# Side-chain choices in a minibinder against a SnoaL-like protein

The target was a SnoaL-like domain-containing protein from Bacteroidota.

Target sequence: MPDNKAIIEKFYTSFQQLDAGGMNSCYSEDIVFSDPVFMILKGDEVRAMWAMLCTTAKSFSLSFSDIELLDEEYVTCKWQAVYVFSKTGHKVTNNVKAYMRIIDGKITEHSDAFRLSTWIGQALGWKGVLFGWTGLVKKKVQRTARESLLKYMEVNGE

Starting binder: DNYEDNITEEGLKILMSLAEVLMKNGVSIDRAKKIVKYVVREAKGDLELLKRLADKQKKLARQ

Here is the predicted structure of the unmutated complex.
């Protein structure tokens, strides 16, 4: 029986090194991912998202802790990323709780939880602080992120 | 951060104009956020009331 804690440790130590290949090696082929920014992604979309984020990361550091094996399939972990958001140059500290399902040594489901308005307030400057709680700004952020991923996949999928 | 909001694009323009005046007149970001949220809550989705409340806050900030 694979050590599910070791799988989570591999995922986040790879992320610390901006090694998207190491991160994606922990996933099943049909991985389903969700977070507040990208909403729901599947399969190659997920793998491309981590590749894009690792490629564009600036001044990136990550710590993780509190790996909790809820049962034989479900694991949670807390992690914090500190980086410079490349589009604006603003510093972001994002505190995330990850929920993962692991089957036969591979992550099959992965959900990251954090407050989108808090992220927007850090990433987008004073306009994000004042208006990031609004649905209009949140939807624009989500659309922009998905457009960036689609462009990344078009360039790198060949 | 689970606010339901019904702010229109026109409403957002009004609120951004308010925020610019507040900050130009020395209101801190934290205080400006509170004022913006107050104006949104008091307007209750009424765009004309939103404009009147925002204009009142601009006047107060300029004093």
């Amino acid at each position: 029986m694979p050590d599910n804690k070791a799988i989570i440790e591999k995922f986040y130590t790879s992320f610390q090194q901006l090694d998207a290949g190491g991160m994606n090696s922990c996933y099943s082929e049909d991985i389903v991912f969700s977070d507040p920014v990208f909403m729901i992604l599947k399969g190659d979309e997920v793998r491309a998202m981590w590749a894009m984020l690792c490629t564009t990361a600036k001044s990136f550091s990550l710590s993780f802790s509190d790996i909790e094996l809820l049962d034989e399939e479900y694991v949670t972990c807390k992690w914090q990323a500190v980086y410079v958001f490349s589009k604006t140059g603003h510093k972001v500290t994002n505190n995330v709780k990850a929920y993962m399902r692991i089957i036969d040594g591979k992550i099959t489901e992965h959900s990251d939880a954090f407050r989108l308005s808090t992220w927007i307030g850090q990433a987008l400057g004073w306009k994000g602080v004042l208006f990031g709680w609004t649905g209009l700004v949140k939807k624009k952020v989500q659309r922009t992120a998905r457009e960036s991923l689609l462009k990344y996949m078009e360039v790198n999928g060949e | 951060d689970n606010y339901e909001d019904n702010i229109t694009e026109e409403g957002l323009k009004i609120l951004m104009s308010l925020a610019e005046v507040l900050m130009k007149n020395g209101v801190s970001i934290d205080r400006a956020k509170k004022i913006v949220k107050y104006v949104v809550r008091e307007a209750k989705g009424d765009l004309e009331l939103l404009k009147r409340l925002a204009d009142k806050q601009k006047k107060l900030a300029r004093q």

All structures and binding effects described here were computed, and none was measured experimentally.

## The binder helices facing target L130 and F131

The first candidate made the binder substitutions D5Q, L15V and E20G. D5 had hydrogen-bonded to the backbone of target G135, while L15 and E20 rested against target F131 and W126, respectively. The predicted consequence was weakened binding. No reliable bound arrangement emerged, but shortening L15 may have loosened the packing, and glycine may have destabilized helix 2.

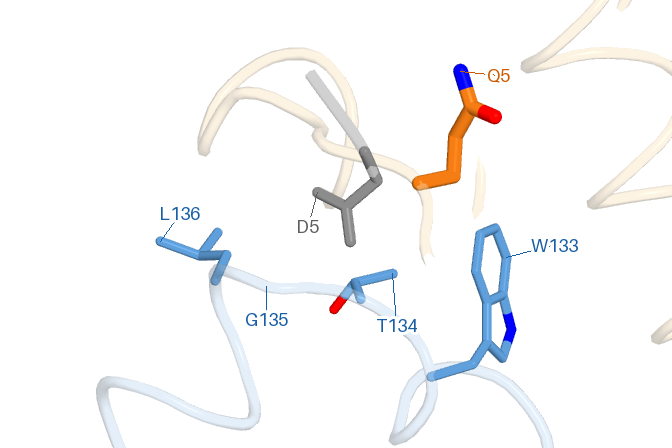
Binder D5Q near target W133, T134, G135 and L136, with the old side chain gray, the new one orange and target residues blue. Dashes in these pictures mark polar contacts in a single prediction; only those that persist from model to model count as bonds in the text.

Next came E9R and A32Y, at binder positions that only grazed target L136 and L130, respectively. The computed verdict on binding was much worse, and the binder's placement was uncertain. Tyrosine may have been too large for the alanine's space, though the charge reversal could also have been responsible.

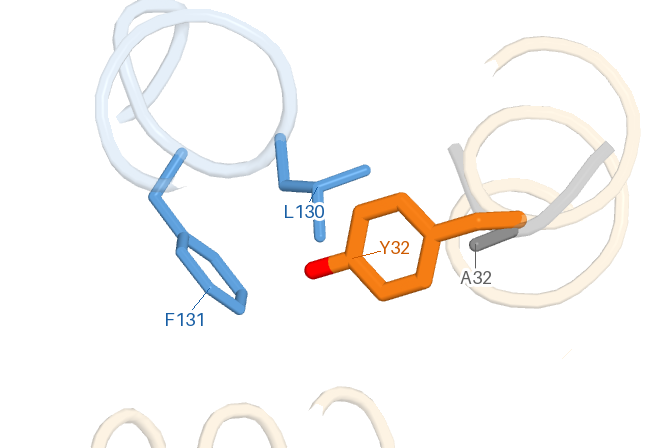
Binder A32Y, overlaid on the earlier pose, beside target L130 and F131.

K33D reversed the charge of a helix 3 residue lying against target L130. Predicted affinity was higher than for the starting design, so the substitution was kept. D33 still met L130, binder A19 and A32 gained packing with target W126 and L130, and binder I7 left target T134. This suggested a shift in how the binder sat, rather than a new charge pair.

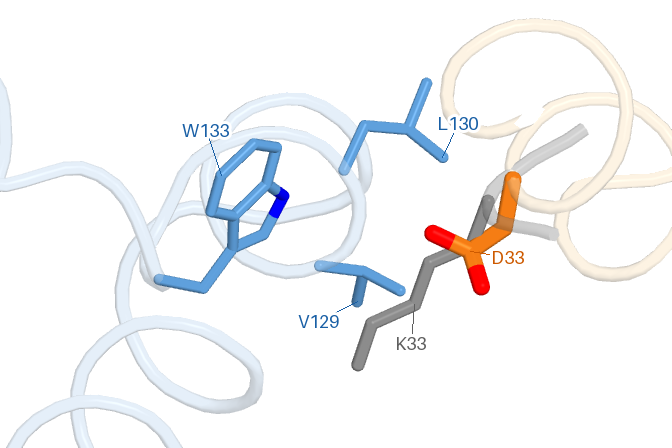
Binder K33D beside target V129, L130 and W133.

## The binder loop and the helices around it

I7L, A32Y and K37I were then combined. Loop residue I7 now leaned on target W133, A32 met target L130, and K37 just brushed W133. By prediction, this candidate may well have bound far less tightly than the best design so far. Its contacts could not be assigned, but a second setback involving A32Y was consistent with crowding near L130.

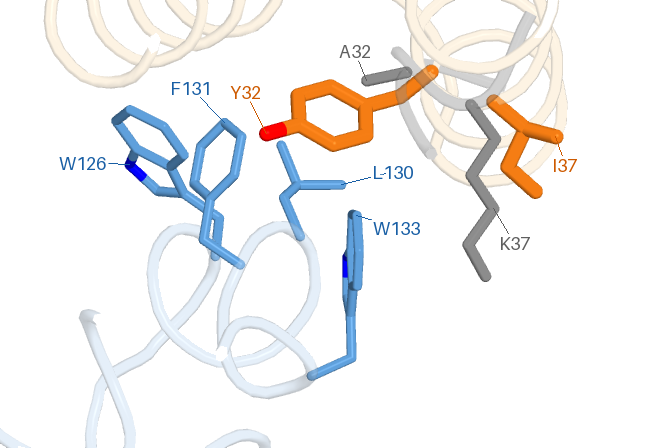
Binder A32Y and K37I, overlaid on the earlier pose, with target W126, L130, F131 and W133.

I7V shortened the loop residue touching target W133, while D33K restored the original lysine against target L130. Modelled recognition of the target was better, and both were carried forward. V7 sat against target T134, and binder D5 gained packing with W133 and T134. K33 only skimmed the target, and binder A19 lost its packing with target W126. Since this design differed from the start only by I7V, the net gain belonged to valine, which perhaps let the neighboring chain settle closer.

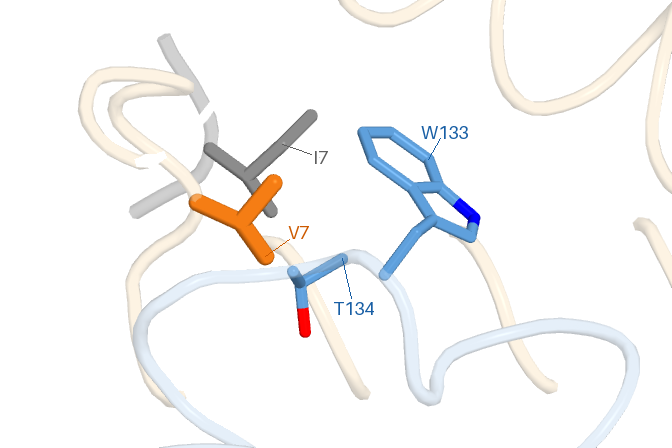
Binder I7V beside target W133 and T134.

The next candidate carried V7E, E9R and K33R. V7 had contacted target T134, E9 lay on target L136 and formed a salt bridge with target K140, and K33 lightly touched target V129, L130 and W133. Judged against the best design so far, the set conferred greatly diminished predicted binding. The complex was too uncertain to interpret, although arginine at position 9 would plausibly repel K140.

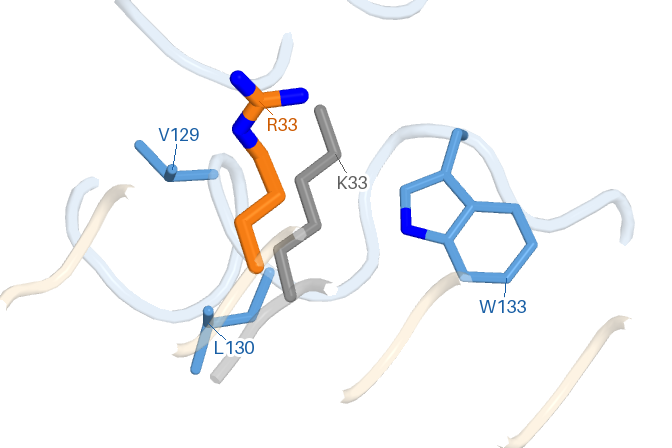
Binder K33R near target V129, L130 and W133.

E9A, E20P and V40I changed the binder's partner for target K140, a glutamate grazing target W126, and a valine against target W133. The consequence was sharply weakened binding in the model. A9 lost the salt bridge and hardly reached target L136. P20 met W126 and I40 kept W133, while binder A19 traded target F131 for W126. The missing charge and a proline within helix 2 were both plausible causes.

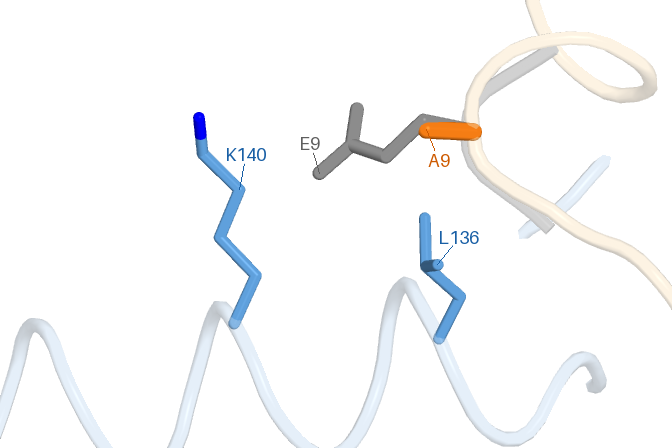
Binder E9A beside target L136 and K140.

## The hydrophobic core and the binder's first helix

N6Y, V36I and L47P came together. Binder V36 had rested on target F131, whereas N6 and L47 had no consistent contact with the target. The predicted verdict was improved binding, and all three were kept. I36 reached target L130 as well as F131, while Y6 and P47 still made no steady contact.

In helix 1, binder Y3 and E4 now lay against target W133, and the E4 backbone hydrogen-bonded to that of target G135 as binder D5 gave up its interactions there. Isoleucine's extra carbon may have filled a gap, but the substitutions were never separated, so none could take the credit.

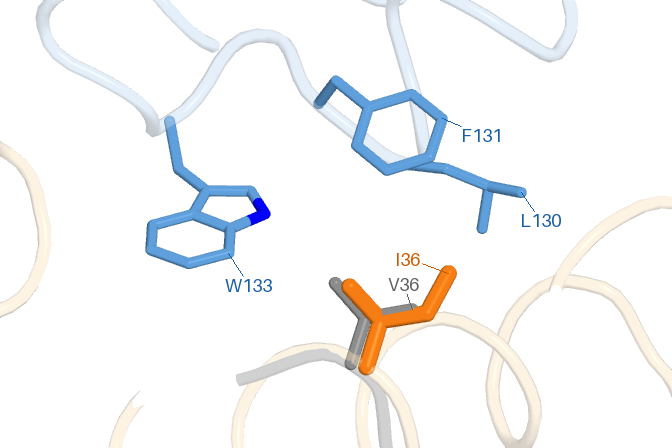
Binder V36I among target L130, F131 and W133.

D5E and A32K altered binder residues in only glancing contact with target G135 and L130, respectively. Expected affinity was far lower than for the best design so far, with no dependable binding geometry. Lysine, like tyrosine, may have been too large at position 32, although D5E could have contributed.

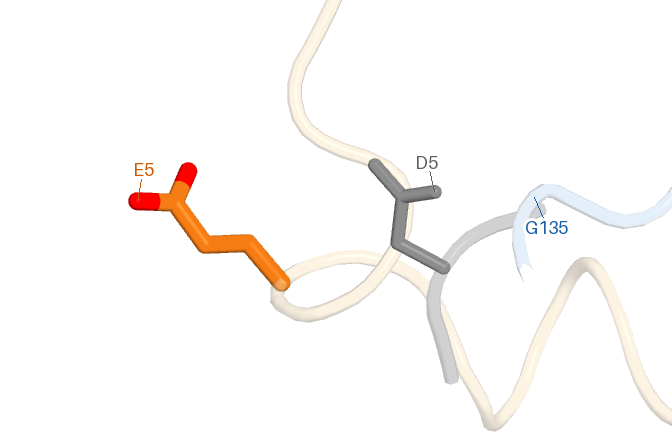
Binder D5E, overlaid on the earlier pose, near target G135.

L12F and M16L both fell in helix 2. L12 had nestled against target F131 and L136, and M16 against target W126, K127 and F131. The model suggested that this candidate may well have bound much less tightly. It gave no trustworthy contacts, but both replacements were hydrophobic, so side-chain shape probably mattered around F131.

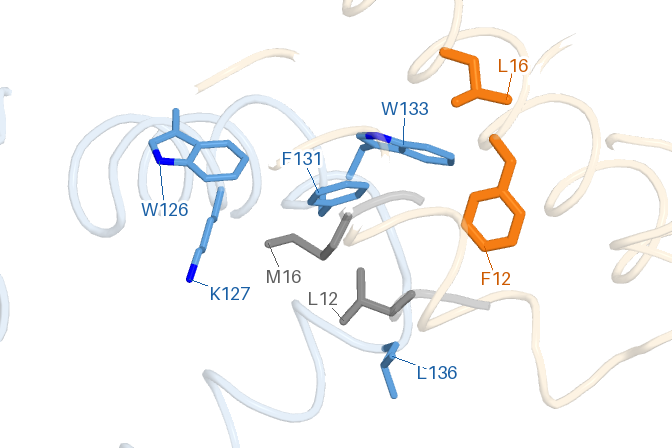
Binder L12F and M16L, overlaid on the earlier pose, with target W126, K127, F131 and L136.

Another candidate combined E4L, D5N and A19V. Besides meeting target W133 and G135, E4 had formed a salt bridge with target K138. D5 grazed G135, and A19 sat against target F131. Predicted recognition was far poorer, and the binder could not be placed reliably. Losing the charge pair or crowding F131 with valine could have explained it.

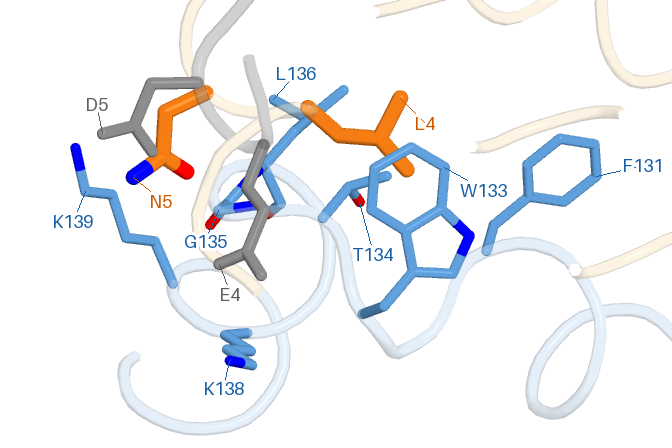
Binder E4L and D5N, overlaid on the earlier pose, near target W133, G135 and K138.

E4S, D5E and V7A changed those same helix 1 positions and the loop valine against target T134. Compared with the best design so far, they conferred much diminished computed binding. No clear bound structure resulted. Serine could not supply a negative charge for target K138, and alanine presumably covered less of T134.

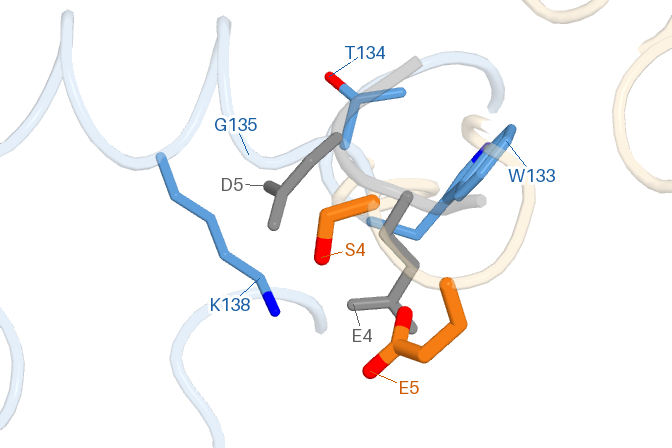
Binder E4S and D5E, overlaid on the earlier pose, near target W133, T134, G135 and K138.

## Packing and charge along binder helices 2 and 3

I29L moved the branch point of a binder side chain touching target W126, V129 and L130. The predicted consequence was greatly weakened binding. L29 kept the same partners, so the local contacts did not explain the result. Elsewhere, binder E4 lost its packing with target W133 and its hydrogen bond to target G135, and binder M16 lost W126. A small change in shape may have shifted the whole binder.

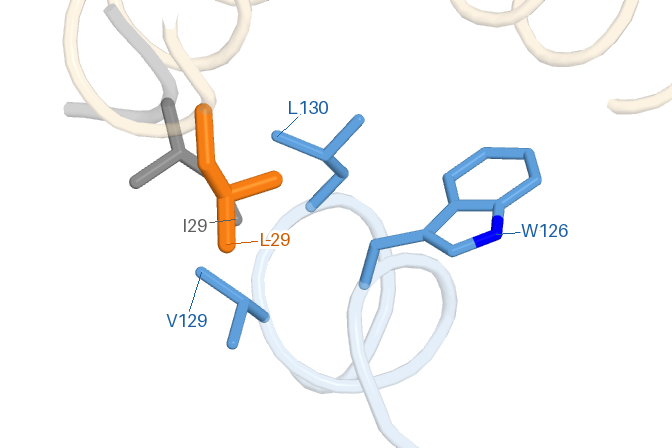
Binder I29L against target W126, V129 and L130.

L12W enlarged the binder leucine lying against target F131 and L136. The modelled verdict was far worse binding, without a credible docked arrangement. This substitution isolated position 12 and suggested that its space could not accommodate a large ring, in line with the candidate containing L12F.

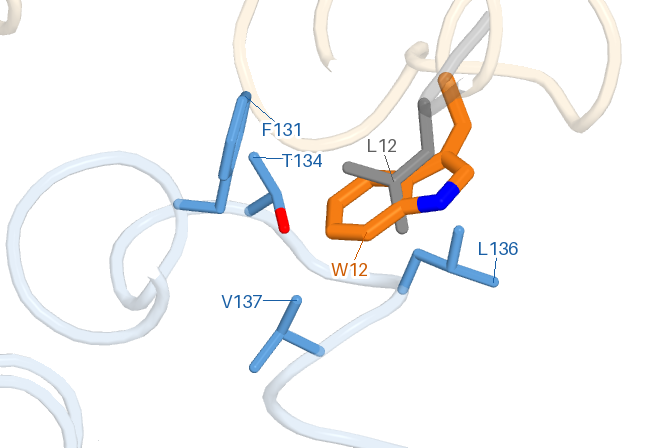
Binder L12W among target F131, T134, L136 and V137.

E9D, K37E and V40I followed. Binder E9 had engaged target L136 and K140, while K37 and V40 both lay against target W133. Computed affinity was much lower than for the best design so far, and the new contacts were uncertain. Aspartate may have been too short to serve as glutamate did, though either change near W133 could also have mattered.

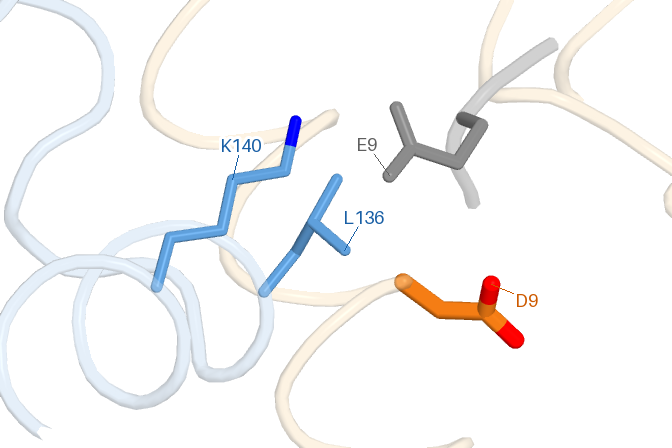
Binder E9D, overlaid on the earlier pose, near target L136 and K140.

V40Y put an aromatic ring in place of the binder valine against target W133. Taken alone, it may well have made binding far looser, according to the prediction. Y40 touched target W133 and T134, and binder E20 gained target W126. However, binder Y3 and E4 came off W133, and the backbone hydrogen bond to target G135 disappeared. The tyrosine probably displaced helix 1.

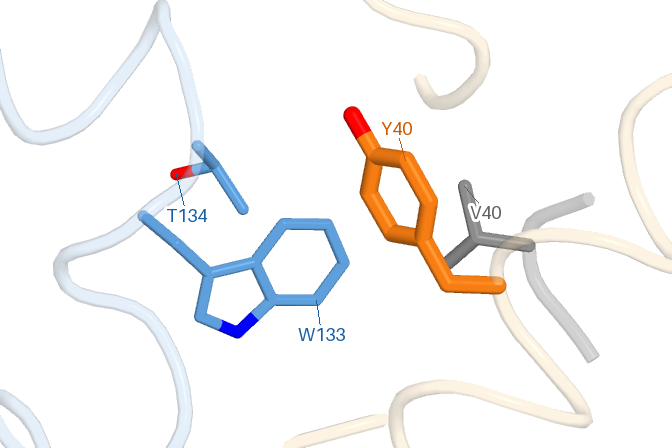
Binder V40Y beside target W133 and T134.

E9R and E20D replaced the binder glutamate paired with target K140 and the one skimming target W126. Judged against the best design so far, they conferred strongly diminished predicted binding. R9 formed no salt bridge and scarcely met target L136, while D20 stayed marginal at W126. Binder E4 lost its hydrogen bond to target G135, V7 left target T134, and M16 left W126. Losing glutamate's charge and reach at position 9 was a likely cause, although that position was never changed alone.

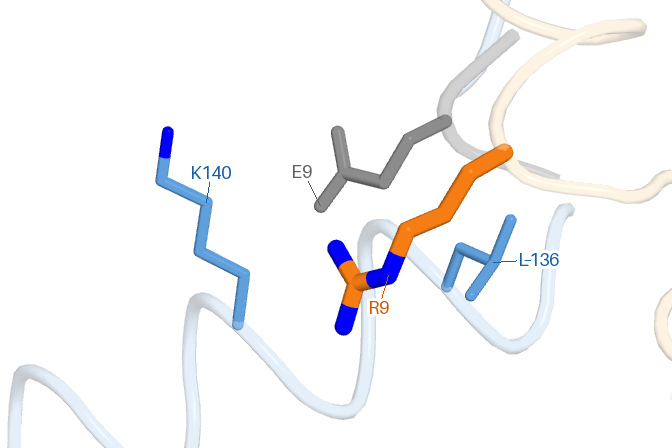
Binder E9R beside target L136 and K140.

## The interface as a whole

The best design overall carried N6Y, I7V, V36I and L47P. It was predicted to bind far better than the start, with a confidently modelled interface.

Final binder: DNYEDYVTEEGLKILMSLAEVLMKNGVSIDRAKKIIKYVVREAKGDPELLKRLADKQKKLARQ

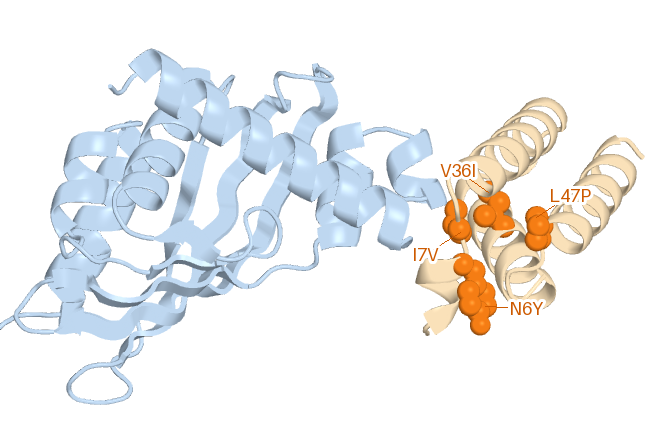
The final complex, with the target pale blue, the binder pale orange and side chains that differ from the start as orange spheres.

The predictions favored a closely fitted, largely aliphatic binder surface around the target's aromatic rings. Binder L12, L15, M16, A19 and I36 surrounded target F131, while M16, M23 and I29 covered target W126. Binder I29, K33 and I36 met target L130, and Y3, E4, K37 and V40 met target W133. The clearest preferences were for valine over isoleucine at binder position 7, leucine over tryptophan at 12, isoleucine over leucine at 29, and valine over tyrosine at 40.

Around that core, the favored design paired binder E4 and E9 with target K138 and K140, held a backbone hydrogen bond from E4 to target G135, and kept a small alanine at position 32. Support for those side chains came only from combined substitutions. The predictions argued against removing either glutamate, placing bulky residues at 12, 32 or 40, or gaining a local contact at the cost of helix 1's hold on the target.